Designing a nanobody against the UPF0102 protein AFM12_07820

The target is AFM12_07820, a UPF0102 family protein from Spirosomataceae, and the sequence used here may be one domain of it. The binder is a nanobody, a single antibody domain with three variable loops, CDR1 to CDR3, on a supporting framework.

Target sequence: MAKNKRKVGEKGEQWAVDFLVAKGYEIIERNYQASRYEIDIIARQGEWLVFVEVKLRGDQDHGLPEDNAGKAKQNFLIKGADIYLNQNDWDGKVRFDLIAITVRPFEIVHFEDAFY

Starting nanobody: QVQLVESGGGLVQPGGRLRLSCAASGFTFDEFFLQWYRQSPGTERELVAAIAPDGSGADYGDSVKGRFTISRDNAKTTVYLEMNSLKPEDTATYYCSAVYQGKLYWGRGTQVTVSS

Modelled complex:
């Protein structure tokens, strides 16, 4: 019965998917899991294969985020992407994006090439 | 079946204003991302503005930010684009578009021409 957090996350991910589609991206995979690694969205834009992390935030900004905590999450995503690329031939370019969604006020911000 | 019908295009002088409307039918309007795209001959279609299903958040293309405003009236199933400080570079066919669960729908477009 503890599935409410996943349903909220799924709504945020659906907003990100719809936002990317509105911008002309093709959605390849959602909620990709490999080992302990998870990638929220894998999308394509022309010659780019784009690995997207979605962050859903409330109406607060707590100042400067911890760089080390963000780095650890980014490294997790990069390892998941490595597994995906080993299993799927891709000879184009690869990019890591962040989509940040706030709900009060509502705002979607897409950071292209946000980490590497 | 989803239908999107744009109106409000026309000829306007530089510095002028226009308001585009897009009447929607055939779907549950308040569940869709709505957006405006534009395309000039010989160019790729570009995002102008997008608005979330609940109308609380919007995103804009860099070339129109601060001059254009997207809004929606879910009771009238209509999305709007208020276009201010129009420039000749804004000349294009403007398309209303809708996205729900990754599926993209398009209107037939309305012409906006900005010339002296």
């Amino acid at each position: 019965m503890a599935k409410n957090k996943r349903k909220v996350g799924e709504k945020g991910e659906q907003w990100a998917v719809d936002f990317l589609v509105a911008k002309g991206y093709e959605i390849i995979e959602r909620n990709y899991q490999a080992s302990r690694y998870e990638i929220d969205i894998i999308a394509r834009q022309g010659e780019w294969l784009v690995f997207v992390e979605v962050k859903l935030r409330g109406d607060q900004d707590h100042g400067l985020p911890e760089d080390n905590a963000g780095k650890a999450k980014q490294n997790f995503l990069i390892k998941g992407a490595d597994i995906y690329l080993n299993q799927n031939d891709w000879d184009g370019k690869v990019r890591f994006d962040l989509i940040a969604i706030t709900v009060r006020p509502f705002e979607i911000v897409h950071f292209e090439d946000a980490f590497y | 079946q989803v239908q999107l019908v744009e109106s409000g295009g026309g000829l306007v002088q530089p510095g002028g204003r226009l308001r585009l409307s897009c009447a929607a039918s055939g779907f549950t309007f308040d569940e869709f991302f709505l957006q405006w795209y534009r395309q000039s001959p010989g160019t790729e279609r570009e995002l102008v503005a997008a608005i979330a299903p609940d109308g609380s958040g919007a995103d804009y293309g860099d070339s129109v930010k601060g001059r254009f405003t997207i809004s929606r009236d879910n009771a009238k199933t209509t999305v709007y684009l208020e276009m201010n400080s129009l420039k000749p570079e804004d000349t294009a066919t403007y398309y209303c578009s809708a996205v729900y669960q990754g599926k993209l729908y398009w209107g037939r477009g309305t012409q906006v021409t900005v010339s002296s």

Residues are numbered sequentially along each chain, not by an antibody scheme. The site combines a target helix, carrying Trp15, Asp18, Phe19, Val21 and Ala22, with loop residue Phe106 and strand residue Ile108. The nanobody's CDR1 and CDR3 lie against the helix, framework residue Tyr37 hydrogen bonds to the backbone of the target's Ala22, and CDR2 reaches the target's Phe106 and Phe19.

Every structure here, and every gain, loss or tie, is estimated by computation rather than measured. Each variant makes one replacement in the nanobody and is compared with the working design, the best one so far.

The first variant is G102K in CDR3, where the backbone of Gly102 hydrogen bonds to the target's Asp18. The modelled interaction gets weaker. No reliable pose emerges, so the lysine's contacts are unknown. A positive charge near an aspartate looks attractive, but a long side chain may not fit where the loop runs so close to the helix.

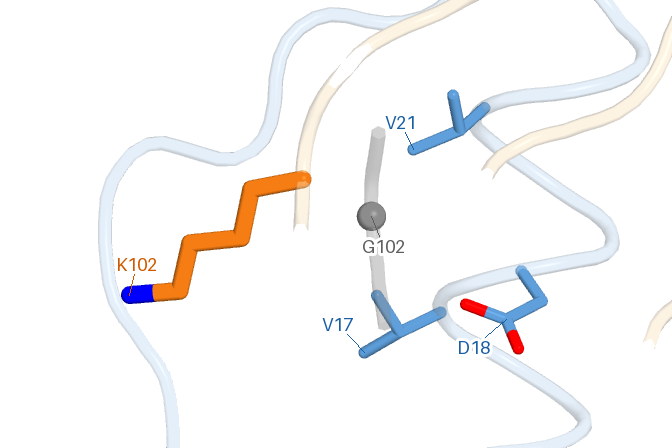
G102K laid onto the earlier pose beside the target's Val17, Asp18 and Val21, with the old side chain gray, the new one orange and target residues blue. Here and below, any dashes link polar atoms that lie close in one sampled model; the discussion ignores those that don't recur across predictions.

D59N changes a CDR2 aspartate that rests against the target's Phe19. This replacement is predicted to weaken binding, and the complex cannot be modelled with confidence. Asparagine keeps roughly the same shape while dropping the negative charge, which suggests that the charge matters here.

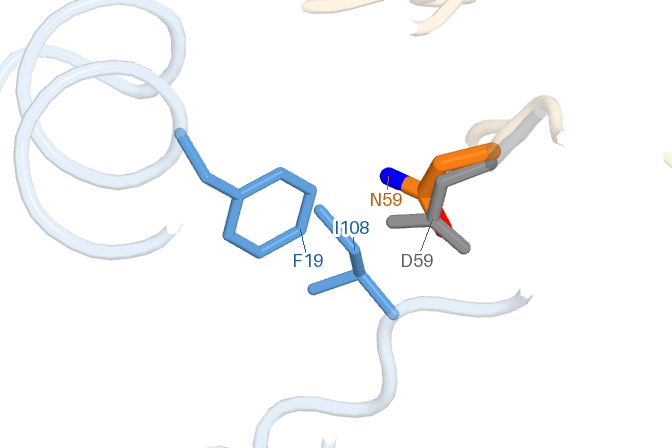
D59N laid onto the earlier pose, with the target's Phe19 and Ile108.

Also in CDR2, Ala52 touches the target's Phe106, and A52L enlarges it. The variant is inferior by the score and has no dependable pose. Leucine is a reasonable chemical partner for an aromatic ring, so the difficulty may lie in its shape.

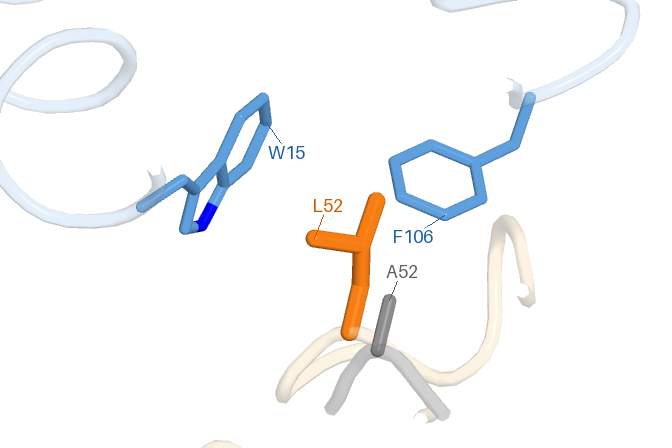
A52L with the target's Trp15 and Phe106.

G102H returns to the glycine whose backbone bonds to the target's Asp18. The result is expected to be a weaker binder. Its placement on the target is uncertain, but histidine, like lysine, may be too bulky for this part of CDR3.

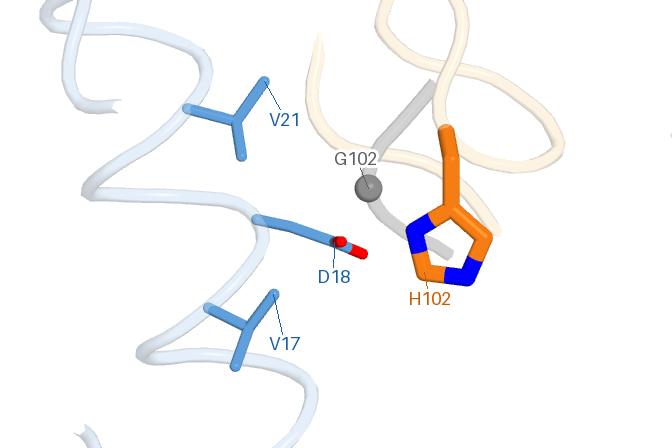
G102H laid onto the earlier pose, near the target's Val17, Asp18 and Val21.

S56E replaces a small CDR2 serine lying against the target's Phe106. It is expected to reduce affinity, and again no trustworthy pose is found. One possible reason is that glutamate brings a negative charge toward the target's Glu107, the next residue along from Phe106.

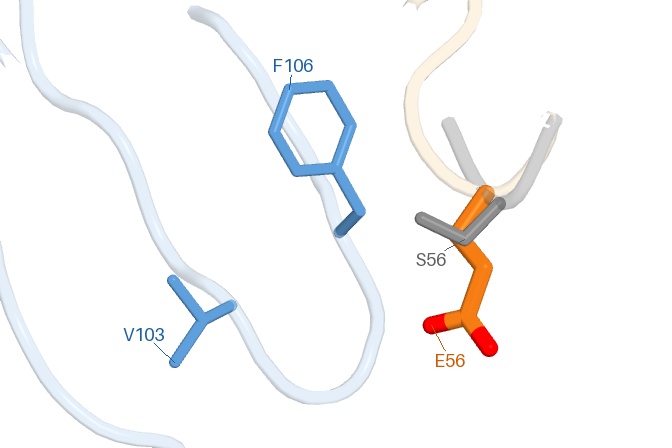
S56E laid onto the earlier pose, with the target's Val103 and Phe106.

With D59Y, the aspartate beside the target's Phe19 becomes aromatic. Predicted binding weakens. The model offers no secure arrangement, and so no evidence that the two rings stack. Tyrosine shares with asparagine the loss of the negative charge, which could account for both results.

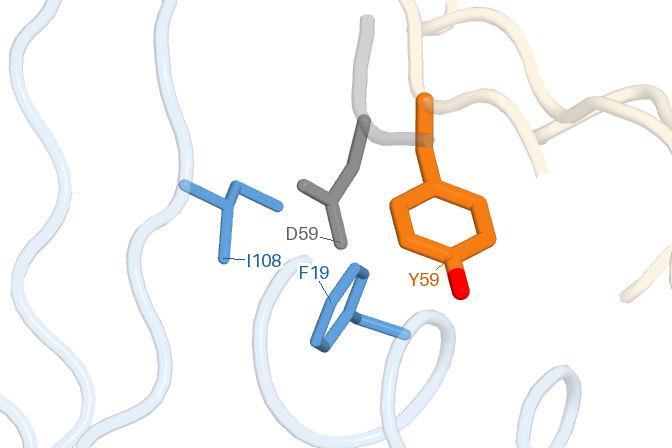
D59Y with the target's Phe19 and Ile108.

D54F alters a CDR2 aspartate that has no consistent contact with the target. The modelled interaction gets much stronger, and this variant becomes the working design. Phe54 packs against the target's Phe106, and the nanobody's Pro53 now does too. Tyr37 stops packing against the target's Ala22. The likely gain comes from exchanging an idle charge for a nonpolar ring that helps shield Phe106 from water.

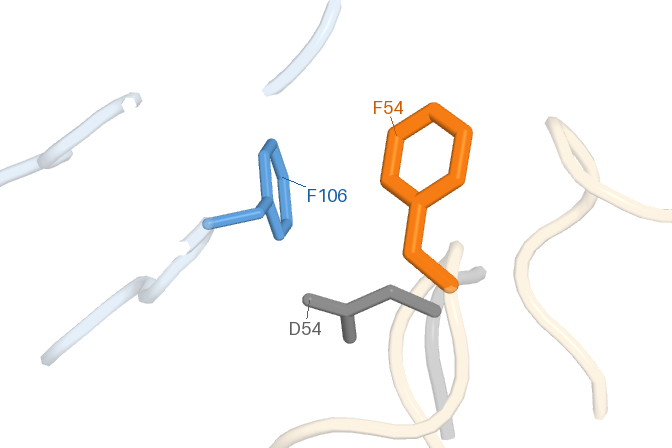
D54F at the target's Phe106, with the old binder laid onto the new pose.

In CDR1, Q35R replaces a glutamine that sits against the target's Ala22. The variant is far inferior by the score, with no convincing pose. Alanine is small and lets the nanobody approach the helix closely, probably leaving little room for a long, charged arginine.

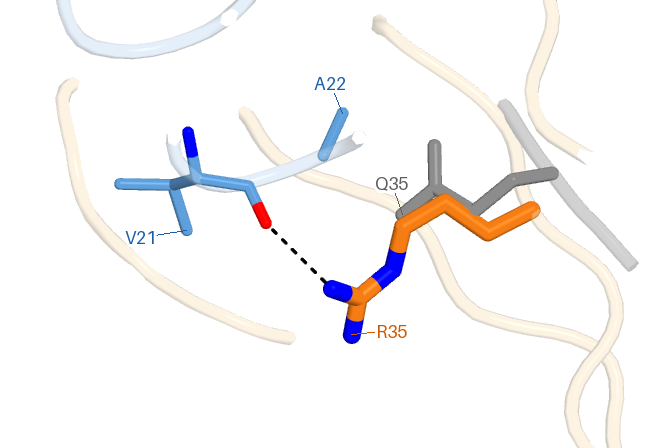
Q35R with the target's Val21 and Ala22.

S56A removes the hydroxyl from Ser56, which in the working design hydrogen bonds to the backbone of the target's Phe106. Predicted binding is essentially unchanged, and the serine stays. Alanine packs against Phe106 instead, so the hydrogen bond seems dispensable. An exposed polar group can often bond to water about as well as to a partner protein.

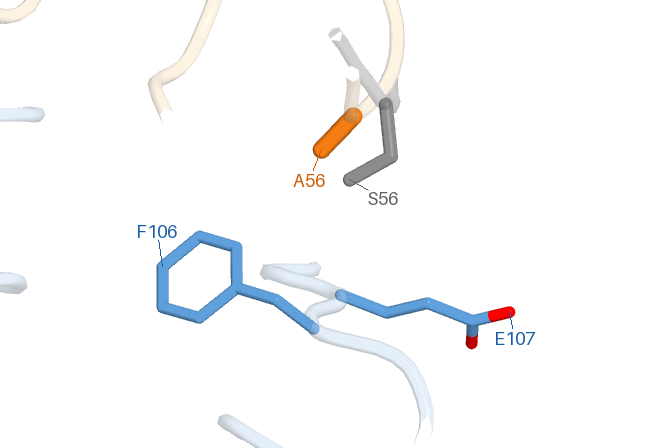
S56A with the target's Phe106 and Glu107.

F54W puts a larger ring in place of the phenylalanine that meets the target's Phe106. This is expected to reduce affinity sharply. Yet tryptophan touches the target's Trp15, Phe106 and Ile108 and hydrogen bonds to the Phe106 backbone, while Pro53 loses its contact with Phe106. The contacts do not readily explain so large a drop, though the bigger ring may disturb how CDR2 sits. Touching more residues need not mean fitting better.

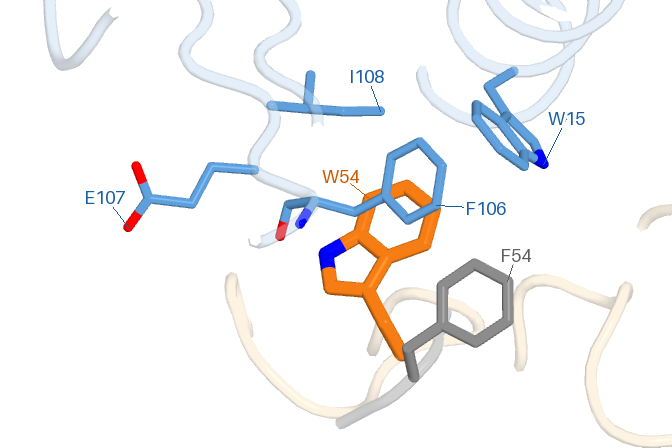
F54W with the target's Trp15, Phe106, Glu107 and Ile108.

Leu104 in CDR3 lies against the target's Val21, and L104F makes it aromatic. The variant is expected to be a much weaker binder. Phenylalanine keeps the Val21 contact and also reaches the target's Ala22, so no lost contact accounts for the result. Perhaps a broad, rigid ring fits the helix less comfortably than a flexible chain.

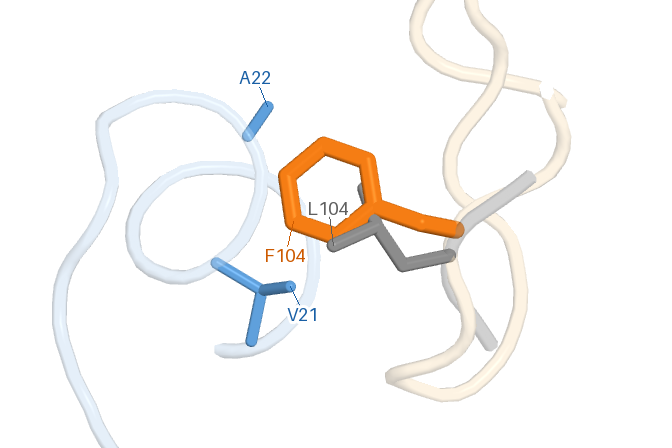
L104F with the target's Val21 and Ala22.

F33R changes the CDR1 phenylalanine that packs among the target's Trp15, Asp18, Phe19 and Ile108. The modelled interaction gets far weaker, and the pose becomes unreliable. Arginine could in principle pair with Asp18, but the other neighbours are hydrophobic, and burying a charge in place of the ring is probably costly.

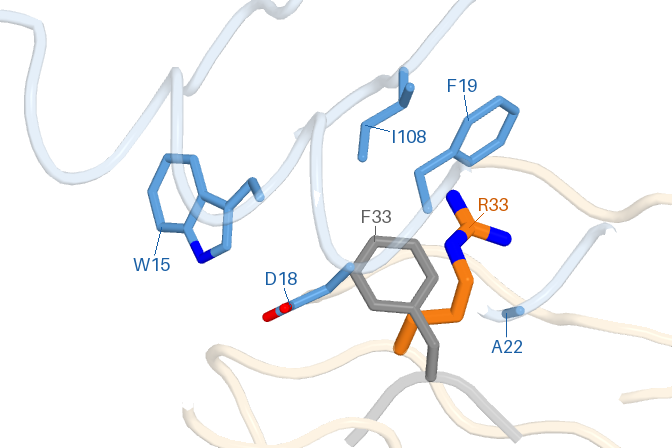
F33R with the target's Trp15, Asp18, Phe19, Ala22 and Ile108.

F54G strips away the side chain that lies on the target's Phe106. Binding is predicted to weaken. Glycine makes no lasting contact with the target, which supports the idea that the phenylalanine ring itself contributes, beyond simply removing the original aspartate.

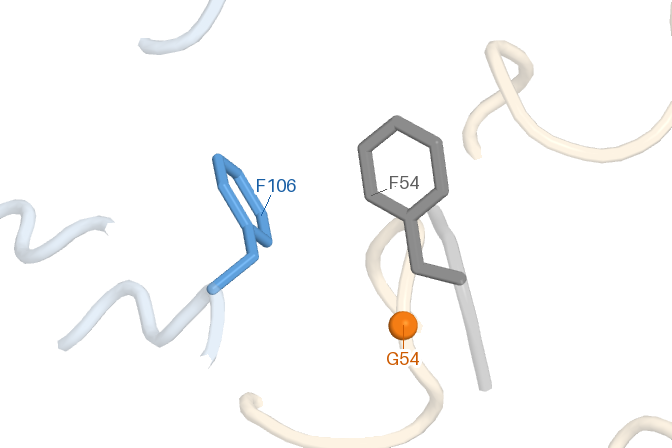
F54G with the target's Phe106.

G102S gives a short polar side chain to the glycine that bonds through its backbone to the target's Asp18. The replacement is expected to enhance affinity, and it joins D54F in the working design. Ser102 keeps the backbone bond and adds a hydrogen bond to the target's Gln14. Serine appears small enough to fit where lysine and histidine may not, while still reaching a polar partner.

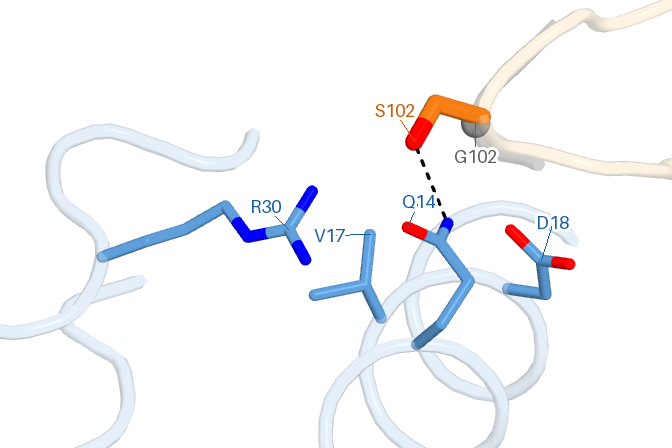
G102S with the target's Gln14, Val17, Asp18 and Arg30.

S56D makes an acid of the serine, which now rests against the target's Phe106. This variant is inferior by the score. Asp56 lies close to the target's Glu107, and Pro53 loses its hold on Phe106, although Phe54 gains contact with the target's Trp15. Repulsion between like charges is the likely cause, and it would explain why both acids fare poorly here while neutral alanine is tolerated.

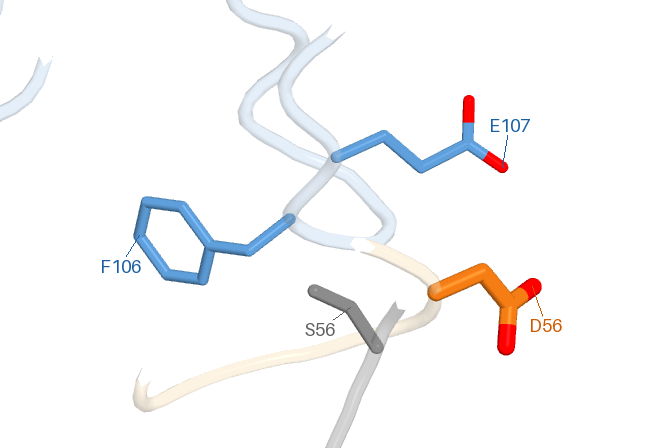
S56D with the target's Phe106 and Glu107.

D59R reverses the charge of Asp59, which in the current model forms a salt bridge with the target's Lys23. The modelled interaction gets weaker. Arginine packs against the target's Phe19 and Lys23, bringing two positive charges together.

Other contacts shift as well. The nanobody's Glu31 gains a salt bridge with the target's Lys11, and Ser56 bonds to the Phe106 backbone. Meanwhile Tyr37 loses a bond to the backbone of the target's Gly24, and Leu47 and Leu104 lose their packing against the target's Lys23 and Val21, respectively. All three replacements at position 59 remove the acid, so its pairing with Lys23 is a plausible common explanation.

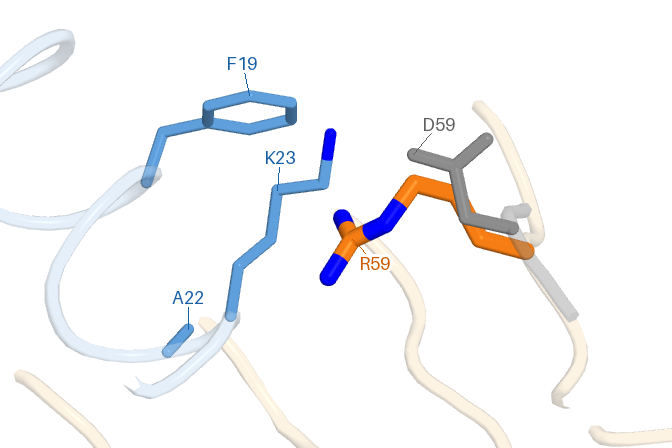
D59R with the target's Phe19, Ala22 and Lys23.

A52I enlarges Ala52, which by now only grazes the target's Phe106 and Ile108. The variant is expected to be a stronger binder and becomes the working design. Ile52 packs against Phe106, probably filling space that alanine leaves empty. Isoleucine branches nearer the backbone than leucine, which may suit this spot. However, leucine was tried before D54F and G102S were present, so shape alone cannot be credited for the difference.

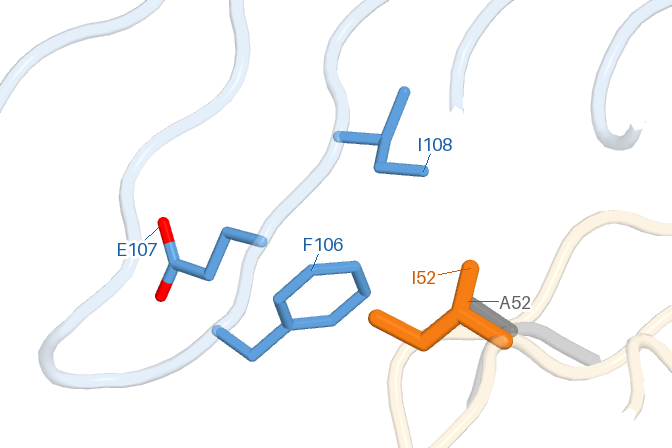
A52I with the target's Phe106, Glu107 and Ile108.

L104R exchanges the leucine on the target's Val21 for a long, charged residue. The score is about level, and leucine is retained. Arginine hydrogen bonds to the Val21 backbone, apparently making up for the lost packing. Its flexibility may let it adapt where phenylalanine cannot.

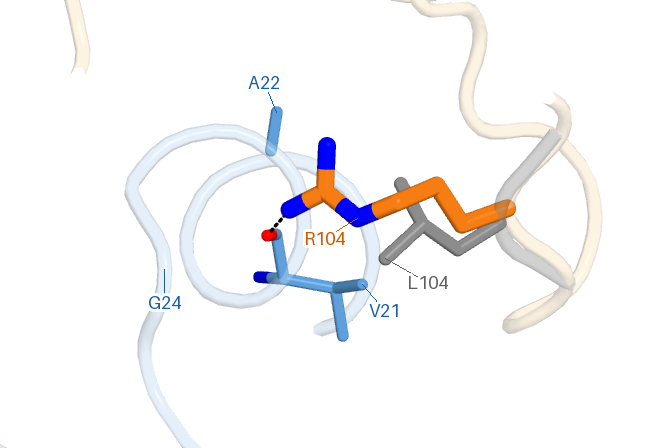
L104R with the target's Val21, Ala22 and Gly24.

I52Y swaps the isoleucine against the target's Phe106 for a larger aromatic residue. This is predicted to weaken binding. Tyrosine contacts the target's Phe19 instead. The nanobody's Phe33 loses the target's Trp15 and gains Ala22, while Ser56 picks up packing against Phe106. The ring seems too large for the space isoleucine fills and may push Phe33 out of position.

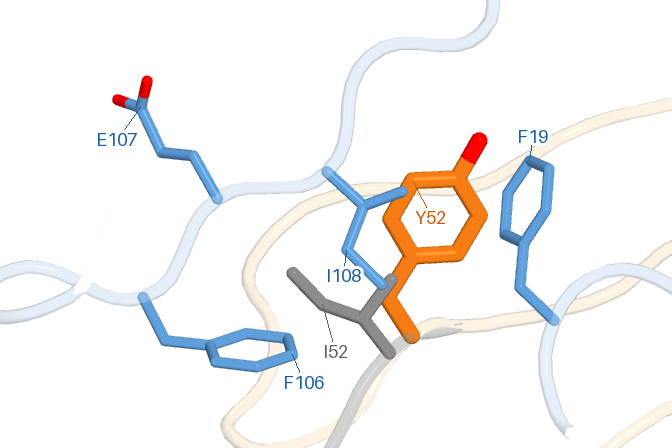
I52Y with the target's Phe19, Phe106, Glu107 and Ile108.

The best design overall carries A52I, D54F and G102S. It is far superior to the starting nanobody by the score, and its interface is modelled with confidence.

Final nanobody: QVQLVESGGGLVQPGGRLRLSCAASGFTFDEFFLQWYRQSPGTERELVAAIIPFGSGADYGDSVKGRFTISRDNAKTTVYLEMNSLKPEDTATYYCSAVYQSKLYWGRGTQVTVSS

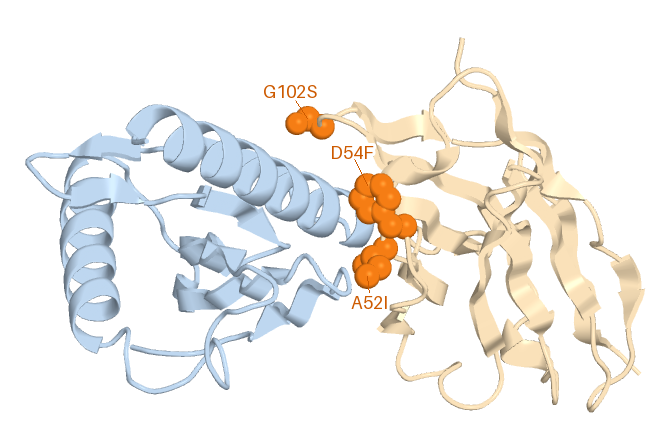
The final complex, with the target pale blue, the nanobody pale orange and the side chains that differ from the start as orange spheres.

Against this target, the predictions favor a well-fitted hydrophobic cluster around its Phe106, built from the nanobody's Ile52, Pro53 and Phe54. Size matters, since tyrosine at 52 and either tryptophan or glycine at 54 are expected to bind less well. Neighbouring position 56 is best kept small and neutral, with acids avoided near the target's Glu107.

Along the target's helix, the models favor keeping the nanobody's Phe33 on the patch around Trp15 and Phe19, Gln35 against Ala22, and Asp59 available to Lys23. Arginine is disfavored at all three positions. The nanobody's Tyr37, Leu47, Val99 and Gln101 also contact this region, but they were never varied, so their preferences are unknown.

In CDR3, the predictions favor a small polar serine at 102, which keeps the backbone bond to the target's Asp18 and reaches its Gln14, over bulky lysine or histidine. Position 104 accepts leucine or arginine beside the target's Val21, while phenylalanine is best avoided there.